The target is terpredoxin, an iron-sulfur electron carrier from Pseudomonas: MPRVVFIDEQSGEYAVDAQDGQSLMEVATQNGVPGIVAECGGSCVCATCRIEIEDAWVEIVGEANPDENDLLQSTGEPMTAGTRLSCQVFIDPSMDGLIVRVPLPA

The starting binder is a nanobody: EVQLVESGGGLVQPGGSLRLSCAASGGTSKRYAMGWFRQAPGKEREFVAAISVRIGHTAYADSVKGRFTISADNSKNTAYLQMNSLKPEDTAVYYCAKKSYGNPYDWGQGTLVTVSS

The predicted pose of the binder on its target:
Amino acid sequence: MPRVVFIDEQSGEYAVDAQDGQSLMEVATQNGVPGIVAECGGSCVCATCRIEIEDAWVEIVGEANPDENDLLQSTGEPMTAGTRLSCQVFIDPSMDGLIVRVPLPA
Amino acid sequence: EVQLVESGGGLVQPGGSLRLSCAASGGTSKRYAMGWFRQAPGKEREFVAAISVRIGHTAYADSVKGRFTISADNSKNTAYLQMNSLKPEDTAVYYCAKKSYGNPYDWGQGTLVTVSS
Repeated sequence: MPRVVFIDEQSGEYAVDAQDGQSLMEVATQNGVPGIVAECGGSCVCATCRIEIEDAWVEIVGEANPDENDLLQSTGEPMTAGTRLSCQVFIDPSMDGLIVRVPLPA
Repeated sequence: EVQLVESGGGLVQPGGSLRLSCAASGGTSKRYAMGWFRQAPGKEREFVAAISVRIGHTAYADSVKGRFTISADNSKNTAYLQMNSLKPEDTAVYYCAKKSYGNPYDWGQGTLVTVSS
């Protein structure tokens, strides 16, 4: 079971166990991580789904594919290489120890 | 189109060493990871190791930590798996994997590693 560390800038760290195949949104909401709420129901068009993958993990997680990039760009928020939609990142065994940052609300 | 070519498999005695190589070609992503999975007969494919090719961050399955070392040569788009202190339990087909986008992986054809006395 991969262990994921969510770092919420307001409320601190949440180290949780995940199952292979779960999305980061599912892992976060099932474990009460603040700042990742499923307000858009997984449609991935709201700021509450946006996360920042810690820089050391970006390549192991993989970049957003073109469709996800289009969605992220449509919000108008600044992006980095680690900017992902939490509903589009799926846990696999290579991600044990993954660090995810939950950005402050704009 | 991503193509992955593994090499370095073979037969080795317990306690021995092998070095696997995987050369990647194709693809357009500038940020990617490479790694290995393995599949023993009758078992599911399992993760072995991965490396972020540009920055060198690594991940290992618990079963291989301390015995296997993954490395990469970014100039050759090649990843290497140094396998030391091999055990019969390490016998499997080892598949090179590349991830440029989130799921799924691109896969190589596999190379057989047999650890037997």

Residues are numbered sequentially along each chain, not by an antibody scheme. The site is an acidic surface of helices and loops, formed mainly by target residues Asp55 to Asn65 and Gln88 to Asp96. The nanobody's CDR1 and CDR2 loops gather around target Glu59, while CDR3 reaches target Glu63 and Asp92.

Each round mutates the template, meaning the best design so far. All structures and outcomes here are computed predictions, with no experiment behind them.

## Round 1: S52Q

S52Q is predicted to diminish binding sharply. Ser52, in CDR2, hydrogen-bonds to target Glu59, whereas the glutamine variant cannot be placed reliably on the target. Glutamine can also donate hydrogen bonds, so its extra length is the likely problem. The template stays.

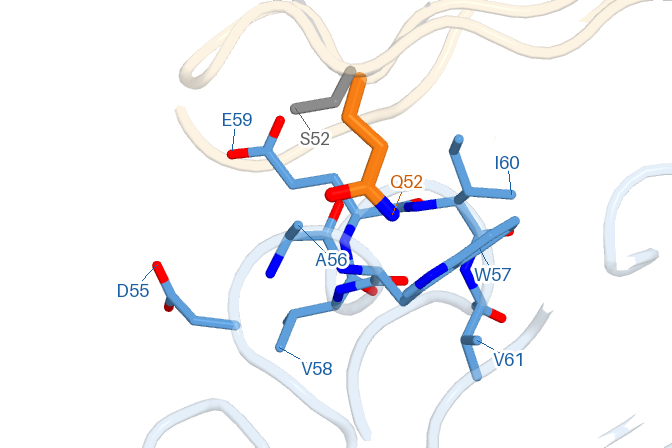
S52Q overlaid on the template's pose, with the old side chain gray, the new one orange, and target residues, including Glu59 and Ile60, blue. Here and below, any dashes link polar atoms that lie close in one sampled model; the discussion ignores those that don't recur across predictions.

## Round 2: R31F and R54K

Together, R31F and R54K are expected to hurt badly and are dropped. In the template, CDR1 Arg31 forms salt bridges with target Asp55 and Glu59, and CDR2 Arg54 rests against that glutamate. The variant has no dependable binding geometry. Removing a positive charge beside these acids may contribute, but the mutations cannot be judged separately.

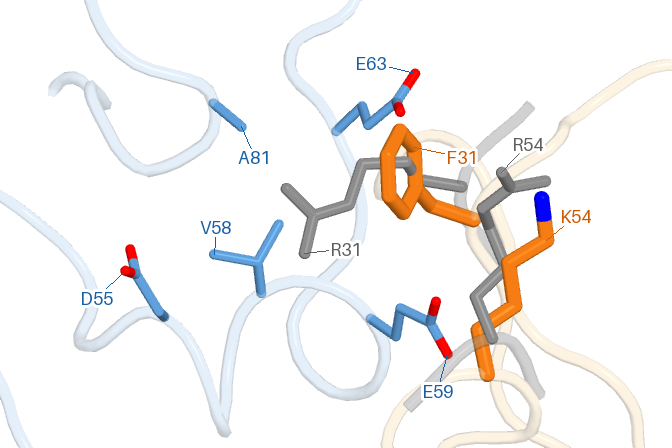
R31F and R54K beside target Asp55, Glu59 and Glu63.

## Round 3: P104E and Y105W

The CDR3 pair P104E and Y105W is predicted to boost binding. Position 104 makes no lasting contact before or after, and tryptophan preserves tyrosine's hydrogen bond to target Asp92. The gains appear elsewhere: binder Ala59 meets target Trp57, and binder Asn103 hydrogen-bonds to the backbone of target Phe90. This suggests that the nanobody seats itself a little differently. Both mutations enter the template.

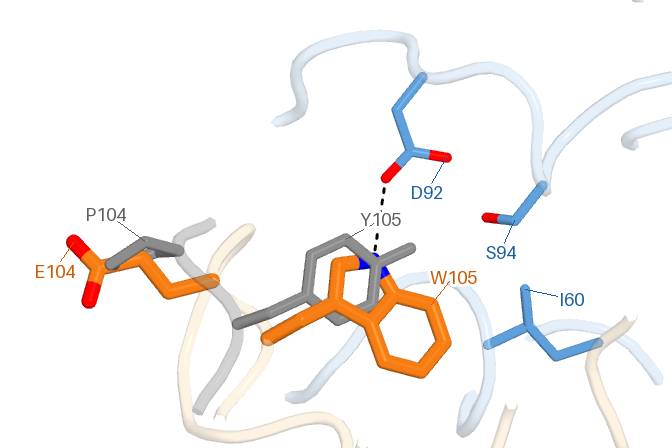
P104E and Y105W with target Ile60, Asp92 and Ser94.

## Round 4: Y32L and S52L

Combining Y32L with S52L is expected to hurt greatly, so the template stands. Binder Tyr32 only grazes target Glu59, but Ser52 offers it a hydrogen bond that a leucine side chain cannot make. No convincing complex emerges, which is consistent with a need for serine, although Y32L may share the blame.

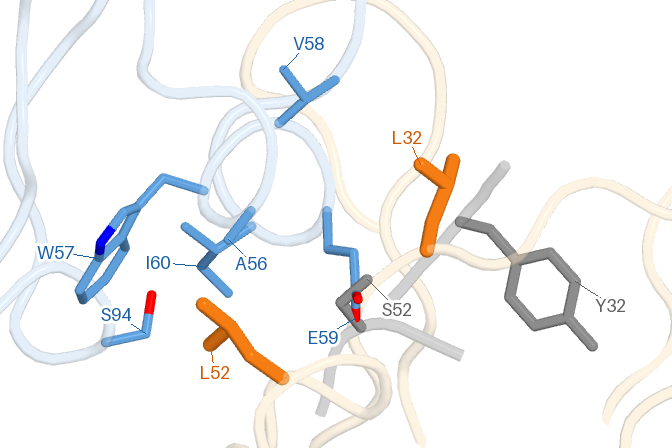
Y32L and S52L near target Glu59 and Ile60.

## Round 5: S29K and A33M

S29K and A33M, both in CDR1, are predicted to diminish binding strongly and are discarded. Lys29 turns a marginal contact with target Glu63 into a salt bridge. However, Ala33 sits against target Glu59 and Ile60, while methionine keeps only Ile60. Binder Arg54 also loses its bonds to target Asp55, and framework Phe47 leaves target Ser94. Bulk at position 33 may shift the interface in a way that new polar contacts cannot offset.

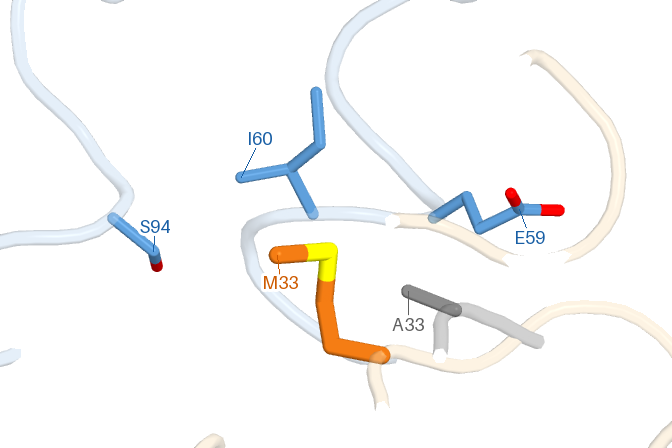
A33M beside target Glu59, Ile60 and Ser94.

## Round 6: A33H and R54N

A33H with R54N is expected to hurt severely, and neither is kept. Binder His33 retains alanine's contacts and adds a hydrogen bond to target Ser94. Neutral Asn54 hydrogen-bonds to target Glu59 but gives up arginine's salt bridges to Asp55 and Glu59. Binder Arg31 loses its bridge to that glutamate too, so poorer charge pairing is a plausible cause.

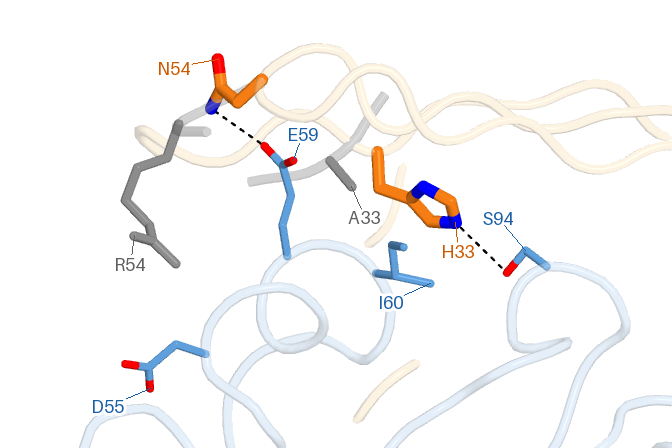
A33H and R54N with target Asp55, Glu59, Ile60 and Ser94.

## Round 7: K99R

On its own, K99R is predicted to boost binding, and it joins the template. Like lysine, this CDR3 arginine hydrogen-bonds to the backbone of target Ile60, lies against Gly62 and forms a salt bridge with Asp92. It loses contact with target Val61. The contacts therefore do not explain the gain, though the broad guanidinium group may span the backbone and the acid with better geometry.

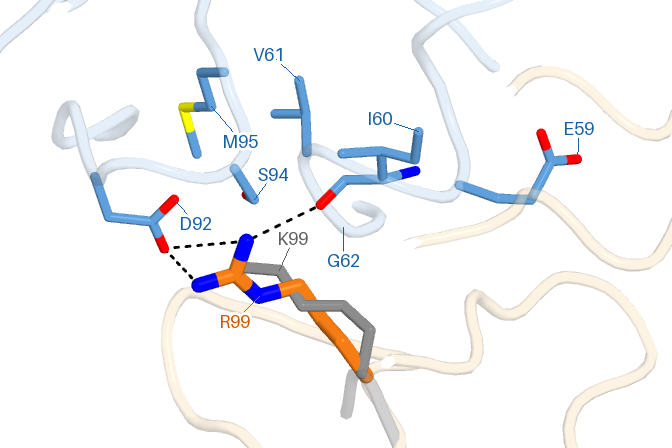
K99R among target Ile60, Val61, Gly62 and Asp92.

## Round 8: S100T and W105R

S100T and W105R are expected to help. In the current template, binder Trp105 only brushes target Asp92 and Ser94; arginine makes a salt bridge with the former and a hydrogen bond with the latter. Binder Thr100 preserves serine's backbone hydrogen bond to target Glu63, which gains a salt bridge from binder Arg31. Better charge complementarity is a reasonable explanation, though neither mutation is tested alone. Both are carried forward.

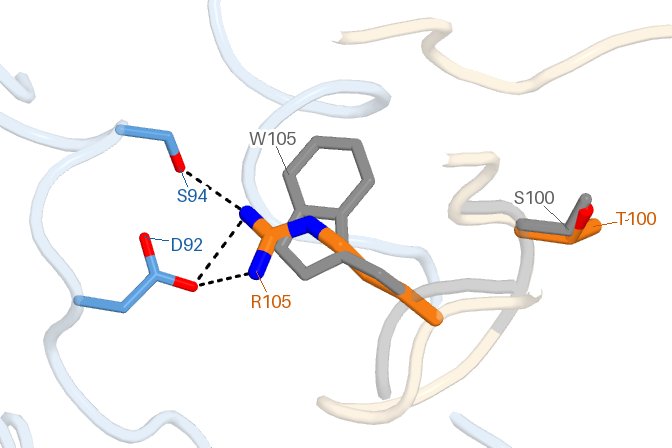
S100T and W105R with target Asp92 and Ser94.

## Round 9: R31F and I55V

R31F plus I55V is predicted to diminish binding, leaving the template unchanged. Binder Phe31 still touches target Glu59 but cannot reproduce arginine's salt bridges with Glu59 and Glu63. In CDR2, the shorter Val55 scarcely reaches target Ala56, against which isoleucine rests. Either loss could matter.

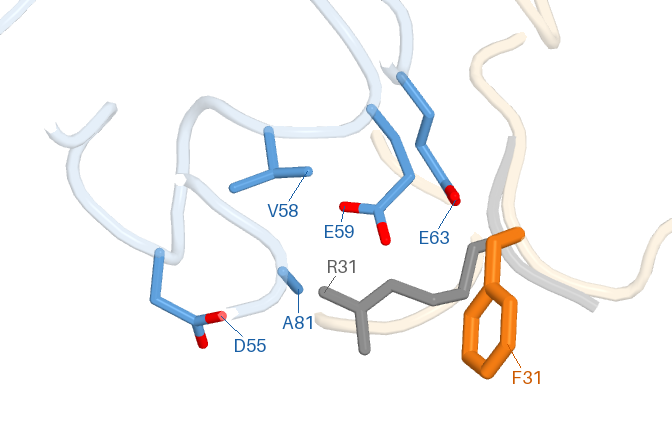
R31F near target Asp55, Glu59 and Glu63.

## Round 10: A33R

A33R is expected to hurt considerably and is rejected. The methyl group of binder Ala33 fits against target Glu59 and Ile60, whereas the arginine variant finds no well-defined placement. As the methionine and histidine variants also suggest, there seems to be little room here, even for a complementary charge.

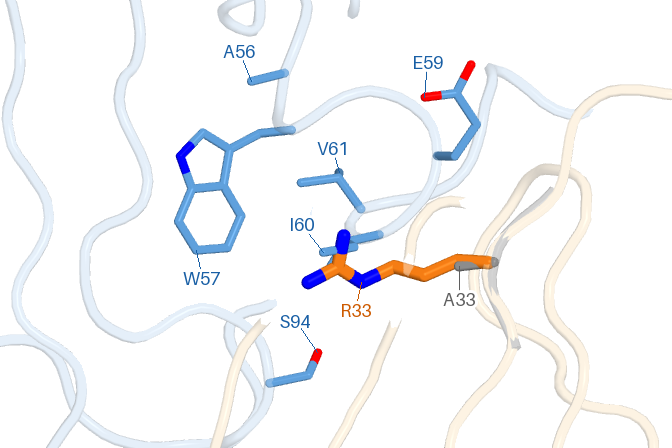
A33R overlaid on the template's pose beside target Glu59 and Ile60.

## Round 11: S29G and H57G

S29G and H57G are predicted to diminish binding markedly and are not adopted. Binder position 29 has no persistent contact either way. In CDR2, His57 lies against target Ala56 and Trp57, and glycine gives up that packing. Binder Ala59 also parts from target Trp57. Lost surface contact and greater loop flexibility may both contribute.

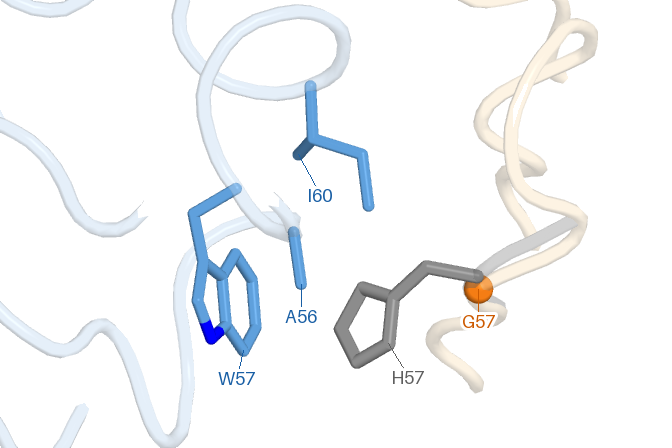
H57G with target Ala56, Trp57 and Ile60.

## Round 12: Y32M and N103K

Pairing Y32M with N103K is expected to hurt a great deal, so the template is retained. Binder position 32 remains marginal. Lys103 still touches target Phe90 but lacks asparagine's hydrogen bonds to the backbone of Gln88 and Phe90. The backbone bond between binder Thr100 and target Glu63 also disappears. An amide, which both donates and accepts hydrogen bonds, probably suits exposed backbone better than an amine does.

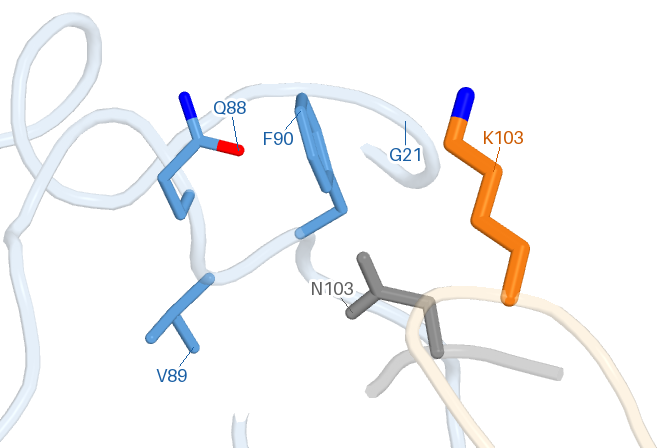
N103K beside target Gln88, Val89 and Phe90.

## Round 13: S52E and R54A

S52E with R54A is predicted to diminish binding steeply and is set aside. In the template, binder Ser52 and Arg54 both engage target Glu59. The mutations put an acid beside that acid and remove a neighboring positive charge. Repulsion may explain why the variant's position on the target is uncertain.

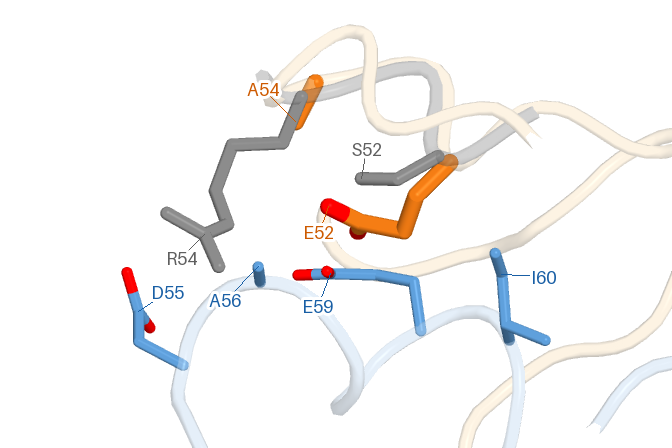
S52E and R54A overlaid on the template's pose near target Asp55 and Glu59.

## Round 14: R54Y and H57I

R54Y and H57I are expected to hurt substantially, and the template keeps neither. Binder Tyr54 makes a backbone hydrogen bond to target Glu59 in place of arginine's salt bridges. Binder Ile57 holds target Ala56 but loses Trp57, and binder Arg31 disengages from target Glu63. Added packing by binder Ser52 apparently cannot compensate.

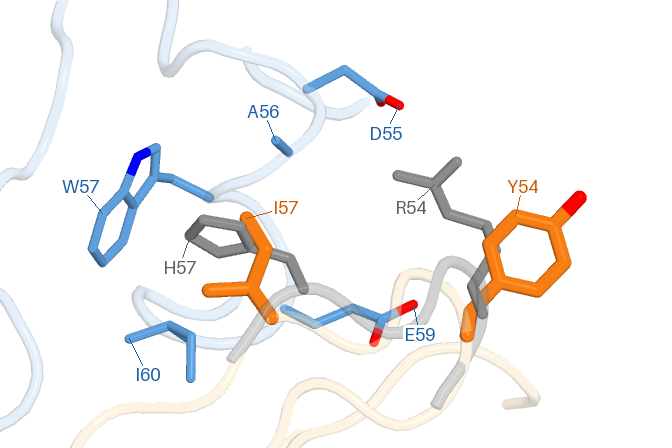
R54Y and H57I with target Asp55, Ala56, Trp57 and Glu59.

## Round 15: Y101L

Y101L is predicted to leave binding about the same, and the template keeps tyrosine. Either side chain at this CDR3 position lies against target Glu63 and Asn65, suggesting that the contact needs neither an aromatic ring nor a hydroxyl.

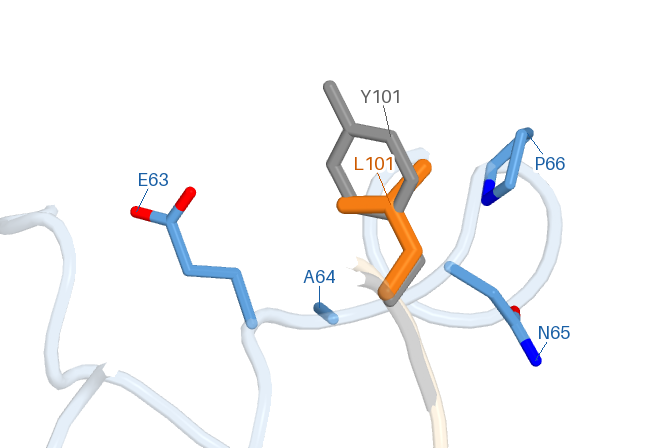
Y101L beside target Glu63 and Asn65.

## Round 16: Y32L and R54G

Y32L together with R54G is expected to hurt heavily and is not retained. Binder Tyr32 hardly meets the target, while glycine at 54 removes the side chain that pairs with target Asp55 and Glu59. No reliable complex results. The missing arginine is a plausible cause, but Tyr32 may also support its own loop.

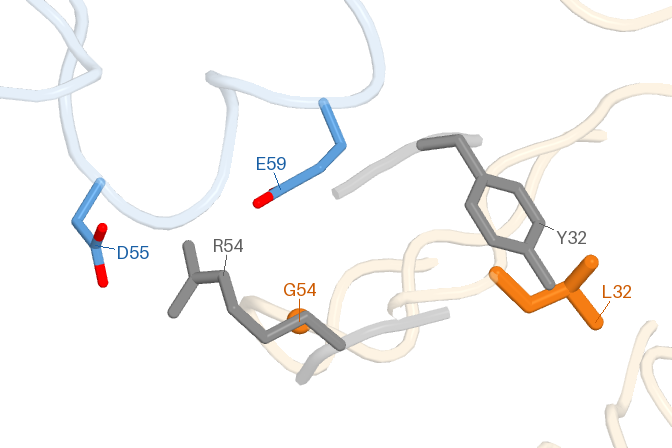
Y32L and R54G overlaid on the template's pose near target Asp55 and Glu59.

## The resulting design

The best design is the template from round 8: EVQLVESGGGLVQPGGSLRLSCAASGGTSKRYAMGWFRQAPGKEREFVAAISVRIGHTAYADSVKGRFTISADNSKNTAYLQMNSLKPEDTAVYYCAKRTYGNERDWGQGTLVTVSS

Relative to the start, it carries K99R, S100T, P104E and Y105R, all in CDR3. Together they are predicted to boost binding greatly, and the interface is modelled with confidence.

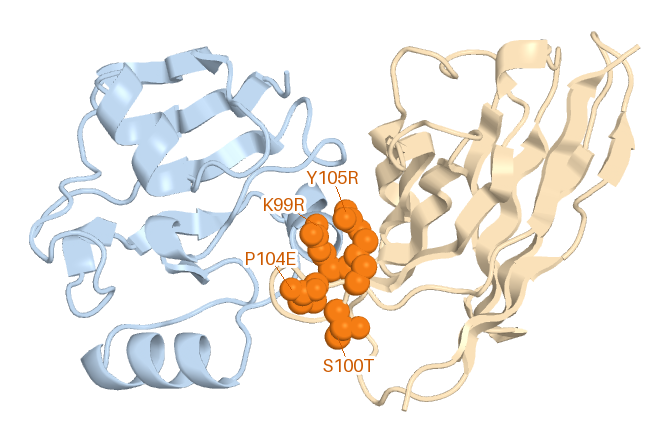
The final complex, with the target pale blue, the binder pale orange and the side chains that differ from the start as orange spheres.

## What terpredoxin wants from a binder

The predictions favor positive charge placed within reach of the target's acids. Binder Arg31 pairs with target Glu59 and Glu63, Arg54 with target Asp55 and Glu59, and Arg99 and Arg105 with target Asp92. Close against target Glu59 and Ile60, small size appears to matter more, favoring binder Ala33 and the hydrogen-bonding Ser52.

They also favor keeping binder His57 against target Ala56 and Trp57, and the amide of binder Asn103 against the backbone of target Gln88 and Phe90. Binder position 101 accepts tyrosine or leucine. The changes to avoid are larger side chains at binder positions 33 and 52 and, on the less direct evidence of paired mutations, removal of arginine at 31 or 54, packing at 57 or the amide at 103.